Scientist: The target is 2-amino-4-hydroxy-6-hydroxymethyldihydropteridine pyrophosphokinase from Ignavibacteriota.

Target sequence: MTKVYLALGGNVGNVINNFQKVIEVLLQNERIKNIESSSIYETKPYGDVEQNNFINSVISFDTDMNLEKLFDYTKNLEKKIGRKKSEVWGPREIDIDILLFGNNIVKNKKVTIPHKDLINRDFVLVPLLELNEELKHPATKKKIKEYLLKLKHNYIVKKLNETILK

Starting nanobody, numbered sequentially: QVQLVESGGGLVQAGGSLRLSCAASGFTFRILATHWYRQAPGKEREWVAAISYSGGIPHYADSVKGRFTISRDNAKNTVYLQMNSLKPEDTAVYYCNVRAARPGRRTEEYWGQGTQVTVSA

Structure prediction before any mutation:
Amino acid sequence: MTKVYLALGGNVGNVINNFQKVIEVLLQNERIKNIESSSIYETKPYGDVEQNNFINSVISFDTDMNLEKLFDYTKNLEKKIGRKKSEVWGPREIDIDILLFGNNIVKNKKVTIPHKDLINRDFVLVPLLELNEELKHPATKKKIKEYLLKLKHNYIVKKLNETILK
Amino acid sequence: QVQLVESGGGLVQAGGSLRLSCAASGFTFRILATHWYRQAPGKEREWVAAISYSGGIPHYADSVKGRFTISRDNAKNTVYLQMNSLKPEDTAVYYCNVRAARPGRRTEEYWGQGTQVTVSA
């Protein structure tokens, strides 16, 4: 079994409900075990463009799926929960990104693991550390906590009272 | 305290049918999904089927597709496994596995004690 961390995000529609739908689908998958979720955070958008704040969370689970199957699974799940396939240019209600796949380091045409933005965003690092305070970066061997301490920008606005597991 | 009680097992001839039940009681946790597993003597536990509490599409192992149907009755907190066209290789102890959570908590798994299904040639 491999420990996986997924980032969940969105700023269109009922984002928390969409996170709950993700958990529901994962719970039905027999190859996915031990689901845990972080707190939910409201975050500022990146850049100068005015837009709605984001809702972000991280989940973890164990799986015996390989990375390519897991990637395809998460992309199919984005489509099922988000927009209908026939709407090419509409807004997205859910983003699902693979942050970590055990201690593996992978870069191919489909996926980069660890995720390119693993260590660059407080709304990734804070919930990630909620799930595993002793987590280390697979490549650098540094504790994830060290990267959080070095960040200069704060995107997190607040920790919400709502939870994904309700 | 949470209890999962499987029932409906027994002896049946090949080609026959059985309906298993998994009744959940005494929980202070919200049930989110129920799975059926089976274990034949000397073999590893094998996944059979799954259904969500909120009504997602059921999932089945290839070995039972078209023969077994999982269903739920949320008013009774009970999940059923209808097993048709039974074969001797379906002989096993069948286990109910419930995945549940309290709001804001981790998901947890609960196992029943199992019910014996024996399919004679």
């Amino acid at each position: 079994m491999t420990k996986v961390y997924l980032a969940l995000g969105g700023n269109v529609g009922n984002v928390i409900n969409n996170f709950q739908k993700v958990i529901e689908v994962l719970l039905q998958n027999e190859r996915i075990k031990n689901i845990e979720s972080s707190s939910i955070y409201e975050t500022k958008p990146y850049g100068d463009v005015e837009q709605n704040n984001f809702i972000n969370s991280v989940i973890s689970f164990d799986t015996d799926m390989n990375l390519e199957k897991l990637f395809d699974y998460t992309k199919n799940l984005e489509k099922k929960i988000g927009r209908k396939k026939s709407e090419v240019w509409g807004p997205r209600e859910i983003d699902i990104d693979i942050l970590l796949f055990g201690n593996n380091i992978v870069k191919n045409k489909k996926v980069t693991i660890p995720h390119k933005d693993l260590i660059n965003r407080d709304f990734v690092l804070v919930p990630l550390l909620e799930l595993n305070e002793e987590l280390k970066h697979p490549a650098t061997k540094k504790k994830i906590k060290e990267y959080l301490l070095k960040l200069k920008h704060n995107y997190i606005v607040k920790k919400l009272n709502e939870t994904i597991l309700k | 305290q949470v209890q999962l009680v499987e029932s409906g097992g027994g002896l049946v001839q090949a080609g026959g049918s059985l309906r298993l039940s998994c009744a959940a009681s005494g929980f202070t946790f919200r049930i989110l999904a129920t799975h059926w597993y089976r274990q034949a003597p000397g073999k590893e536990r094998e996944w059979v089927a799954a259904i969500s509490y909120s009504g997602g599409i059921p999932h089945y192992a290839d070995s039972v597709k078209g023969r077994f149907t999982i269903s739920r009755d949320n008013a009774k907190n009970t999940v059923y496994l209808q097993m048709n066209s039974l074969k001797p290789e379906d002989t096993a102890v069948y286990y109910c596995n419930v995945r549940a959570a309290r709001p804001g908590r981790r998901t947890e798994e609960y196992w029943g004690q199992g019910t014996q299904v024996t399919v004679s040639a």

All structures and effects on binding here are computed, not measured.

What does I51F+G55R do?

Colleague: The binder's Ile51 and Gly55, both in CDR2, only graze the target's Gln28 and Glu24, respectively. The variant comes out behind in the prediction, with no reliable placement on the target. Such faint contacts explain little, though either larger side chain might disturb the loop.

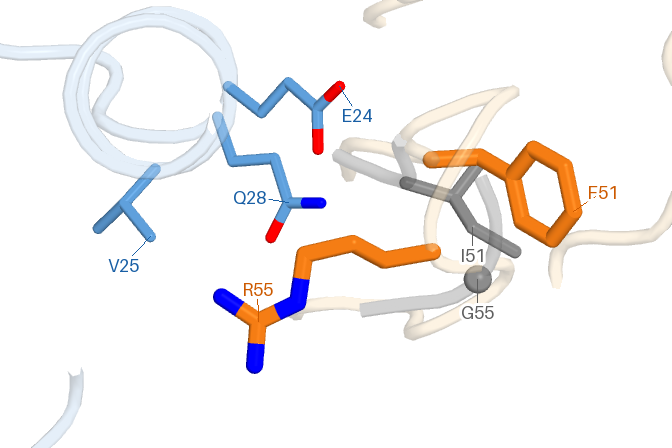
The I51F+G55R edits near the target's Glu24, Val25 and Gln28, with old side chains gray, new ones orange and target residues blue. These views use one predicted model apiece and draw its polar contacts as dashes; the text goes by what most predictions agree on, which may be fewer bonds.

Scientist: And A33W+R102M?

Colleague: Ala33 in CDR1 rests against the target's Leu27, while Arg102 in CDR3 just brushes the target's Leu165. The pair is predicted to impair binding greatly, and the model settles on no dependable complex. Tryptophan may not fit where a methyl group meets Leu27, but the arginine edit could also contribute.

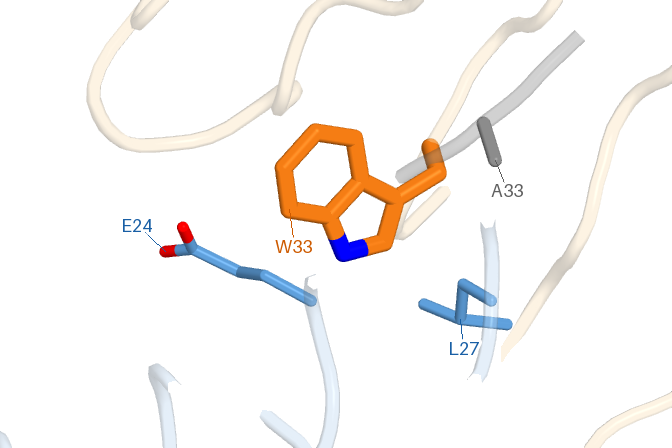
The A33W edit beside the target's Glu24 and Leu27.

Scientist: What about R30D+H35Y, both in CDR1?

Colleague: Arg30 has only slight contact with the target's Lys166. His35 hydrogen-bonds to the backbone of the target's Leu27 and lies against Gln28 and Glu30. This variant comes out far behind in the prediction, and its docking is uncertain. A longer tyrosine probably cannot reproduce the histidine's bond in the same space, although the charge reversal is not tested separately.

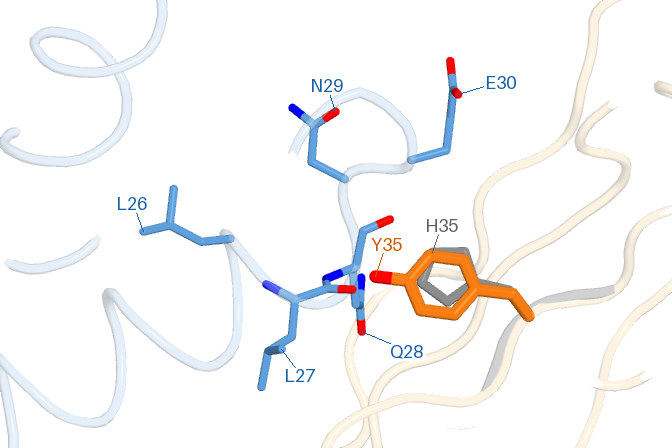
The H35Y edit, overlaid on the earlier design's pose, with target residues Leu26 through Glu30.

Scientist: How does G56H+G104E fare?

Colleague: Gly56 in CDR2 skims the target's Gln28. Gly104 in CDR3 makes backbone hydrogen bonds to the target's Thr163 and Leu165. Together the edits are predicted to impair binding, leaving no trustworthy pose. Either new side chain could shift its loop, but the contacts do not reveal which is responsible.

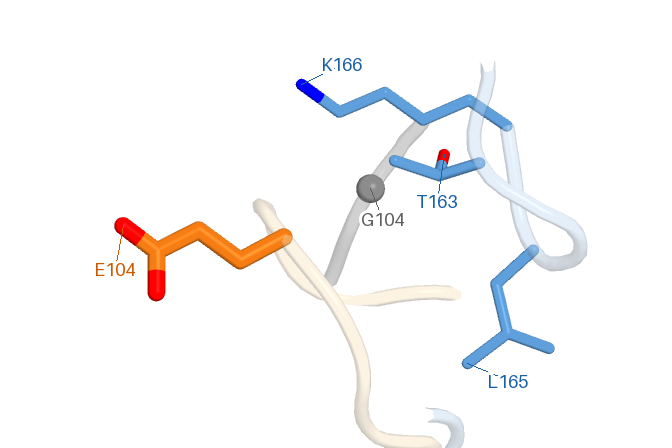
The G104E edit near the target's Thr163, Leu165 and Lys166.

Scientist: What happens with S52P+G104P?

Colleague: Ser52 in CDR2 nestles against the target's Glu24 and Gln28, hydrogen-bonding to both, and Gly104 has those backbone bonds to Thr163 and Leu165. The variant comes out ahead in the prediction and becomes the incumbent.

Pro52 keeps only contact with Gln28, and Pro104 lightly touches the target's Ser37, Thr163 and Leu165. The binder's Arg30 gains a salt bridge to Glu24, while its Thr107 loses packing against the target's Ile35. Proline restricts the backbone and might steady these loops, but with hydrogen bonds lost, the contacts offer no clear explanation.

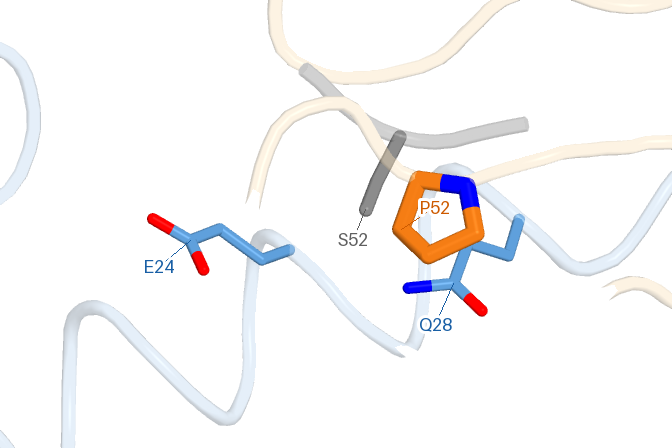
The S52P edit beside the target's Glu24 and Gln28.

Scientist: With those prolines in place, what about Y53R+I57N?

Colleague: Both are in CDR2, where Tyr53 has no consistent target contact and Ile57 now only grazes the target's Gln28. The combination is predicted to improve binding, so it is carried forward.

Arg53 brushes the target's Glu24, Asn57 still skims Gln28, and Pro52 now leans on Glu24. The binder's Arg30 loses its salt bridge, and its His35 loses contact with Glu30. A positive charge near Glu24 and a polar residue at the interface edge may help, but neither edit is isolated.

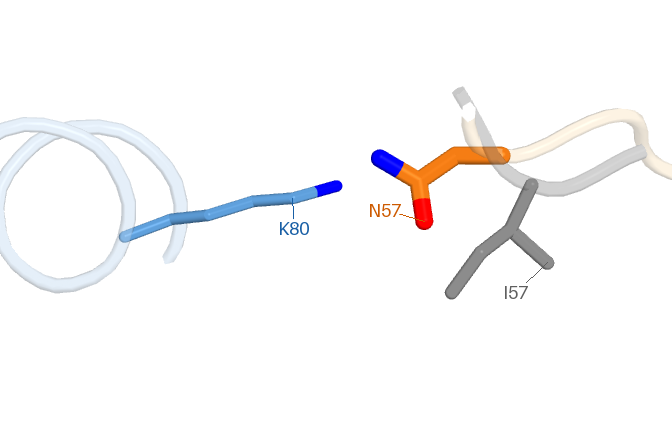
The I57N edit with the target's Lys80.

Scientist: And N57Y+E109L?

Colleague: Asn57 has that marginal contact with Gln28, whereas Glu109 in CDR3 forms a salt bridge with the target's Lys33. The prediction puts this variant far behind the incumbent, without a credible docked structure. Leucine cannot pair with lysine's charge, making the lost bridge the likelier cause.

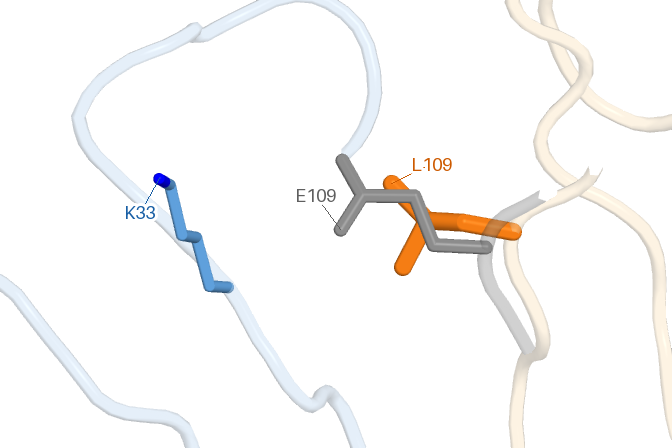
The E109L edit beside the target's Lys33.

Scientist: What does R99M+T107L do in CDR3?

Colleague: Arg99 hydrogen-bonds to the target backbone at Leu27, Asn29 and Ile32 and lies against Leu27, close to the like charge of Lys33. Thr107 contacts the target's Leu27 and Leu165 and bonds to the Ile35 backbone through both its own backbone and its side chain.

The edits are predicted to impair binding severely, and no convincing pose emerges. Both remove side-chain hydrogen bonding, which suggests that hydrophobic bulk is a poor substitute beside exposed target backbone.

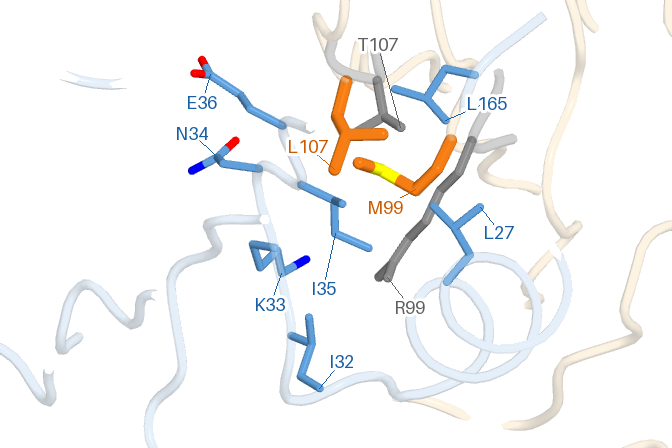
The R99M+T107L edits, overlaid on the earlier design's pose, with the target's Leu27, Ile32 through Glu36, and Leu165.

Scientist: How about R30P+P103G?

Colleague: Arg30 now sits near the target's Lys166, positive beside positive, and Pro103 in CDR3 rests against that same lysine. This variant comes out ahead in the prediction and is the new incumbent.

Pro30 makes no steady contact and Gly103 only grazes the target's Leu165, but the binder's Leu32 gains contact with Lys166. Removing the repulsion, freeing space or both may let the lysine settle against the leucine.

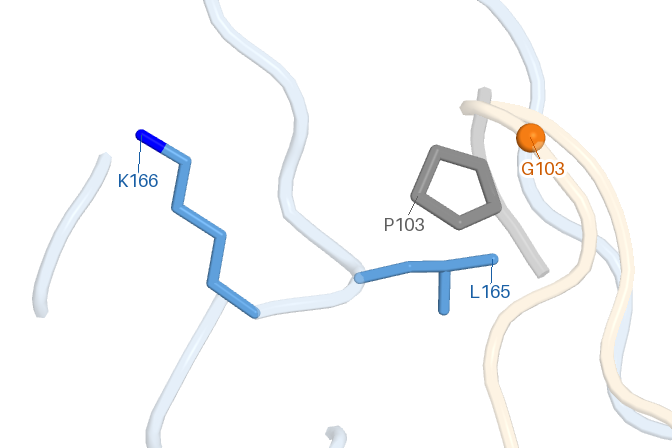
The P103G edit near the target's Leu165 and Lys166.

Scientist: What follows from A50T+P52M?

Colleague: In CDR2, Ala50 sits against the target's Gln28, and Pro52 against both Glu24 and Gln28. A large impairment of binding is predicted.

Met52 retains both contacts, but Thr50 hardly reaches Gln28. The binder's Leu32, Ala33 and Trp47 lose their packing against the target's Lys166, Leu27 and Glu30, respectively, despite a new salt bridge from framework Arg45 to Glu30. The larger residues seem to push the binder out of its close fit.

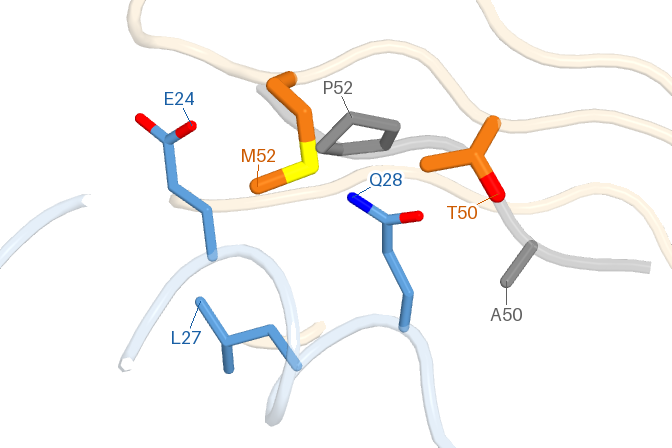
The A50T+P52M edits near the target's Glu24, Leu27 and Gln28.

Scientist: And P52S+P104G, restoring the starting residues there?

Colleague: Pro52 lies against Glu24 and Gln28, and Pro104 now makes a backbone hydrogen bond to the target's Thr163. The variant comes out about level in the prediction, so the incumbent stays.

Ser52 keeps both contacts, adding a hydrogen bond to Glu24 and a backbone bond to Gln28. Gly104 preserves the Thr163 bond, and the binder's Arg106 gains a salt bridge with the target's Glu36. The proline pair appears dispensable in this background, and extra polar contacts do not guarantee an advantage.

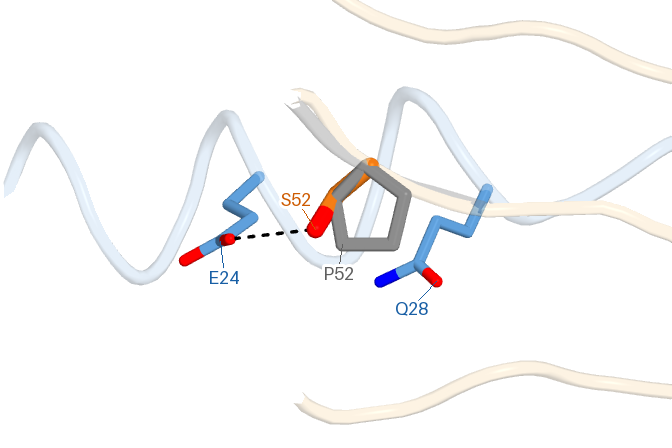
The P52S edit beside the target's Glu24 and Gln28.

Scientist: What about H35S+S54K?

Colleague: His35 bonds to the target's Leu27 backbone and touches Gln28, while Ser54 in CDR2 hydrogen-bonds to the target's Glu24. The variant falls far behind in the prediction.

Ser35 has no stable contact, and Lys54 merely brushes Glu24 and Lys166, forming no salt bridge. The binder's Leu32 loses Lys166, and its Ala33 loses Leu27. Serine is probably too short to replace histidine. With the earlier tyrosine result, this suggests position 35 needs a particular reach, though both variants carry another edit.

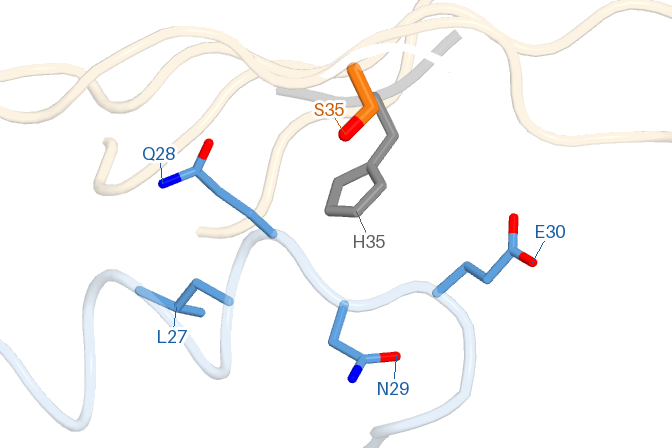
The H35S edit near the target's Leu27, Gln28, Asn29 and Glu30.

Scientist: How does S54A+R99I compare?

Colleague: Ser54 supplies that bond to Glu24, and Arg99 bonds to the target backbone at Leu27, Asn29 and Ile32 while resting on Leu27. These edits are predicted to impair binding.

Ala54 only skims Glu24, Ile99 retains just the Leu27 packing, and the binder's Leu32 loses Lys166. Removing the like charge beside the target's Lys33 apparently does not compensate for the hydrogen bonds lost at the two positions.

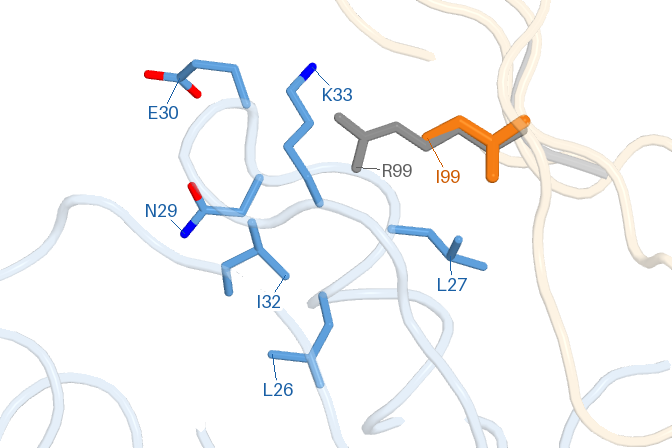
The R99I edit among the target's Leu26, Leu27, Asn29, Glu30, Ile32 and Lys33.

Scientist: And A50Y+P52T?

Colleague: Ala50 and Pro52 both meet the target's Gln28, with Pro52 also touching Glu24. The prediction places the variant far behind, and its position on the target is unresolved. Both variants that enlarge position 50 fare poorly, suggesting little room beside Gln28, but both also change position 52.

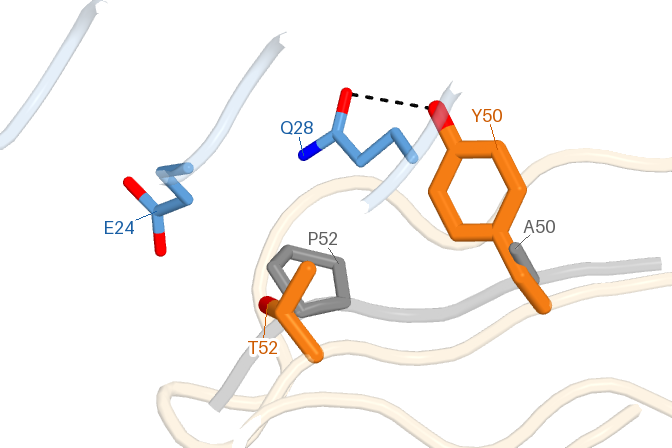
The A50Y+P52T edits near the target's Glu24 and Gln28.

Scientist: What does G103K+E109F do?

Colleague: Gly103 grazes the target's Leu165, and Glu109 pairs with the target's Lys33. Binding is predicted to be greatly impaired, with no reliable complex. As with leucine, a hydrophobic residue at 109 removes the salt bridge. Lys103 might also bring unwelcome positive charge near the target's Lys166.

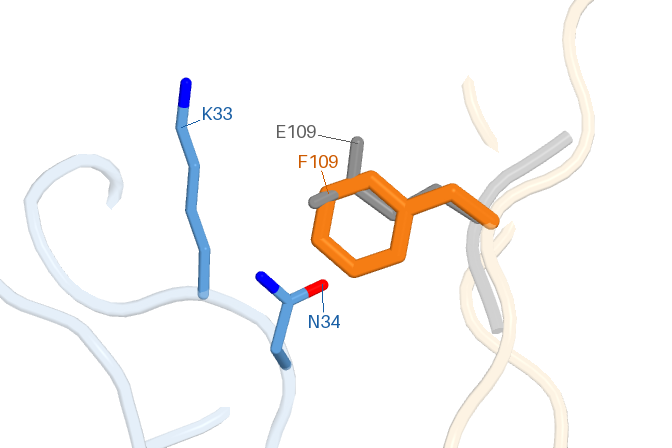
The E109F edit beside the target's Lys33 and Asn34.

Scientist: How about P52S+G103P?

Colleague: Pro52 rests on the target's Glu24 and Gln28, and Gly103 has its faint contact with Leu165. This variant comes out behind in the prediction.

Ser52 keeps both contacts and adds a backbone bond to Gln28, while Pro103 has no steady partner. The binder's Pro30 meets Lys166 in place of Leu32, and its His35 and Thr107 regain Glu30 and Leu27, respectively. Since serine at 52 is tolerated alongside Gly104, suspicion falls on Pro103, which may overconstrain the loop beside Pro104.

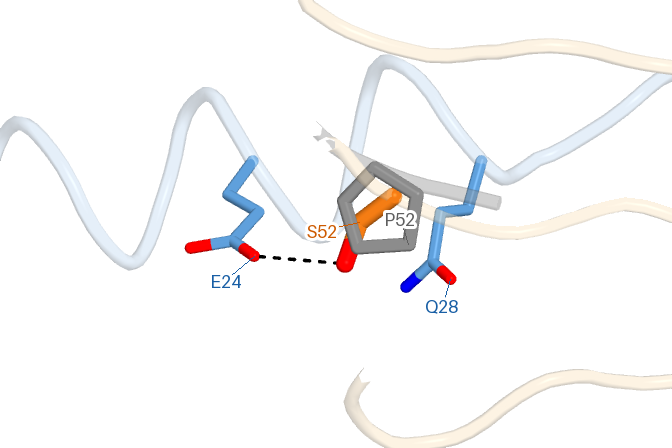
The P52S edit with the target's Glu24 and Gln28.

Scientist: And L32V+I51L?

Colleague: Leu32 in CDR1 fits against the target's Leu27, Leu165 and Lys166, while Ile51 scarcely touches Gln28. The pair is predicted to impair binding sharply, and the docking becomes uncertain. Valine may be too short to span that patch. However, both variants that replace Ile51 lose a dependable pose, so that residue may matter for supporting CDR2.

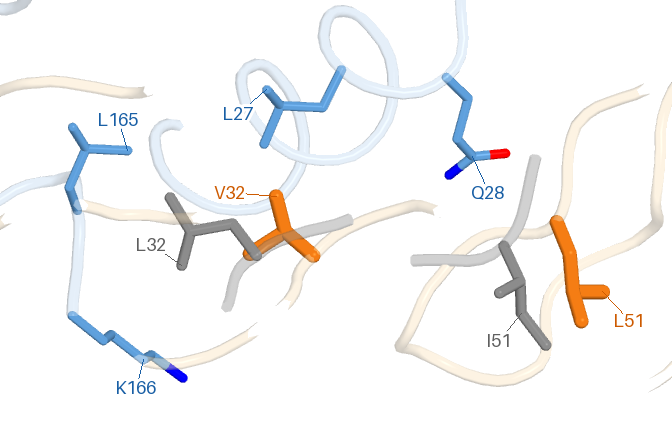
The L32V+I51L edits near the target's Leu27, Gln28, Leu165 and Lys166.

Scientist: Which design is best overall?

Colleague: The incumbent carrying S52P+G104P, Y53R+I57N and R30P+P103G. It comes out far ahead of the start in the prediction, with a confidently modelled interface.

Final sequence: QVQLVESGGGLVQAGGSLRLSCAASGFTFPILATHWYRQAPGKEREWVAAIPRSGGNPHYADSVKGRFTISRDNAKNTVYLQMNSLKPEDTAVYYCNVRAARGPRRTEEYWGQGTQVTVSA

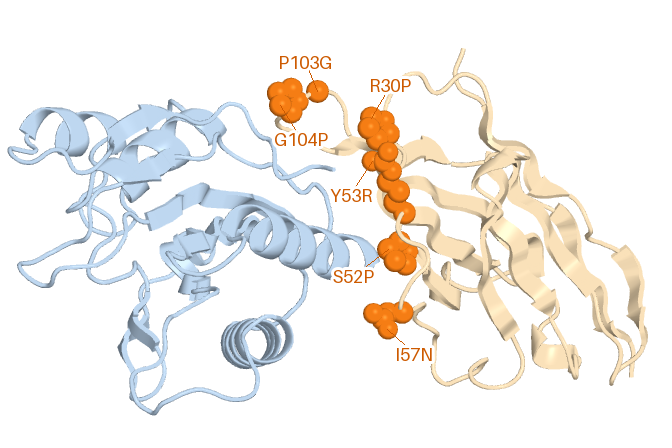
The final complex, with the target pale blue, the binder pale orange and side chains that differ from the start as orange spheres.

Scientist: So what does this target want from a binder?

Colleague: With edits tested only in pairs, individual preferences remain inferences. The predictions favor hydrophobic cover for the target's Leu27, from the binder's small Ala33 and from Leu32, which also reaches Leu165 and Lys166. They favor polar side chains that reach exposed target backbone: His35 to Leu27, Arg99 to Leu27, Asn29 and Ile32, and Thr107 to Ile35.

The target's Lys33 suits an acidic partner at 109, alongside a hydrogen bond from framework Tyr37. Its Glu24 and Gln28 suit compact residues: alanine at 50, proline or serine at 52, and a hydrogen-bonding serine at 54. The predicted gains come from loop edits around these anchors, including glycine at 103.

The predictions argue against extra bulk at 33 or 50, replacing Ile51, positive charge near the target's Lys166, and trading the polar anchors for hydrophobic side chains.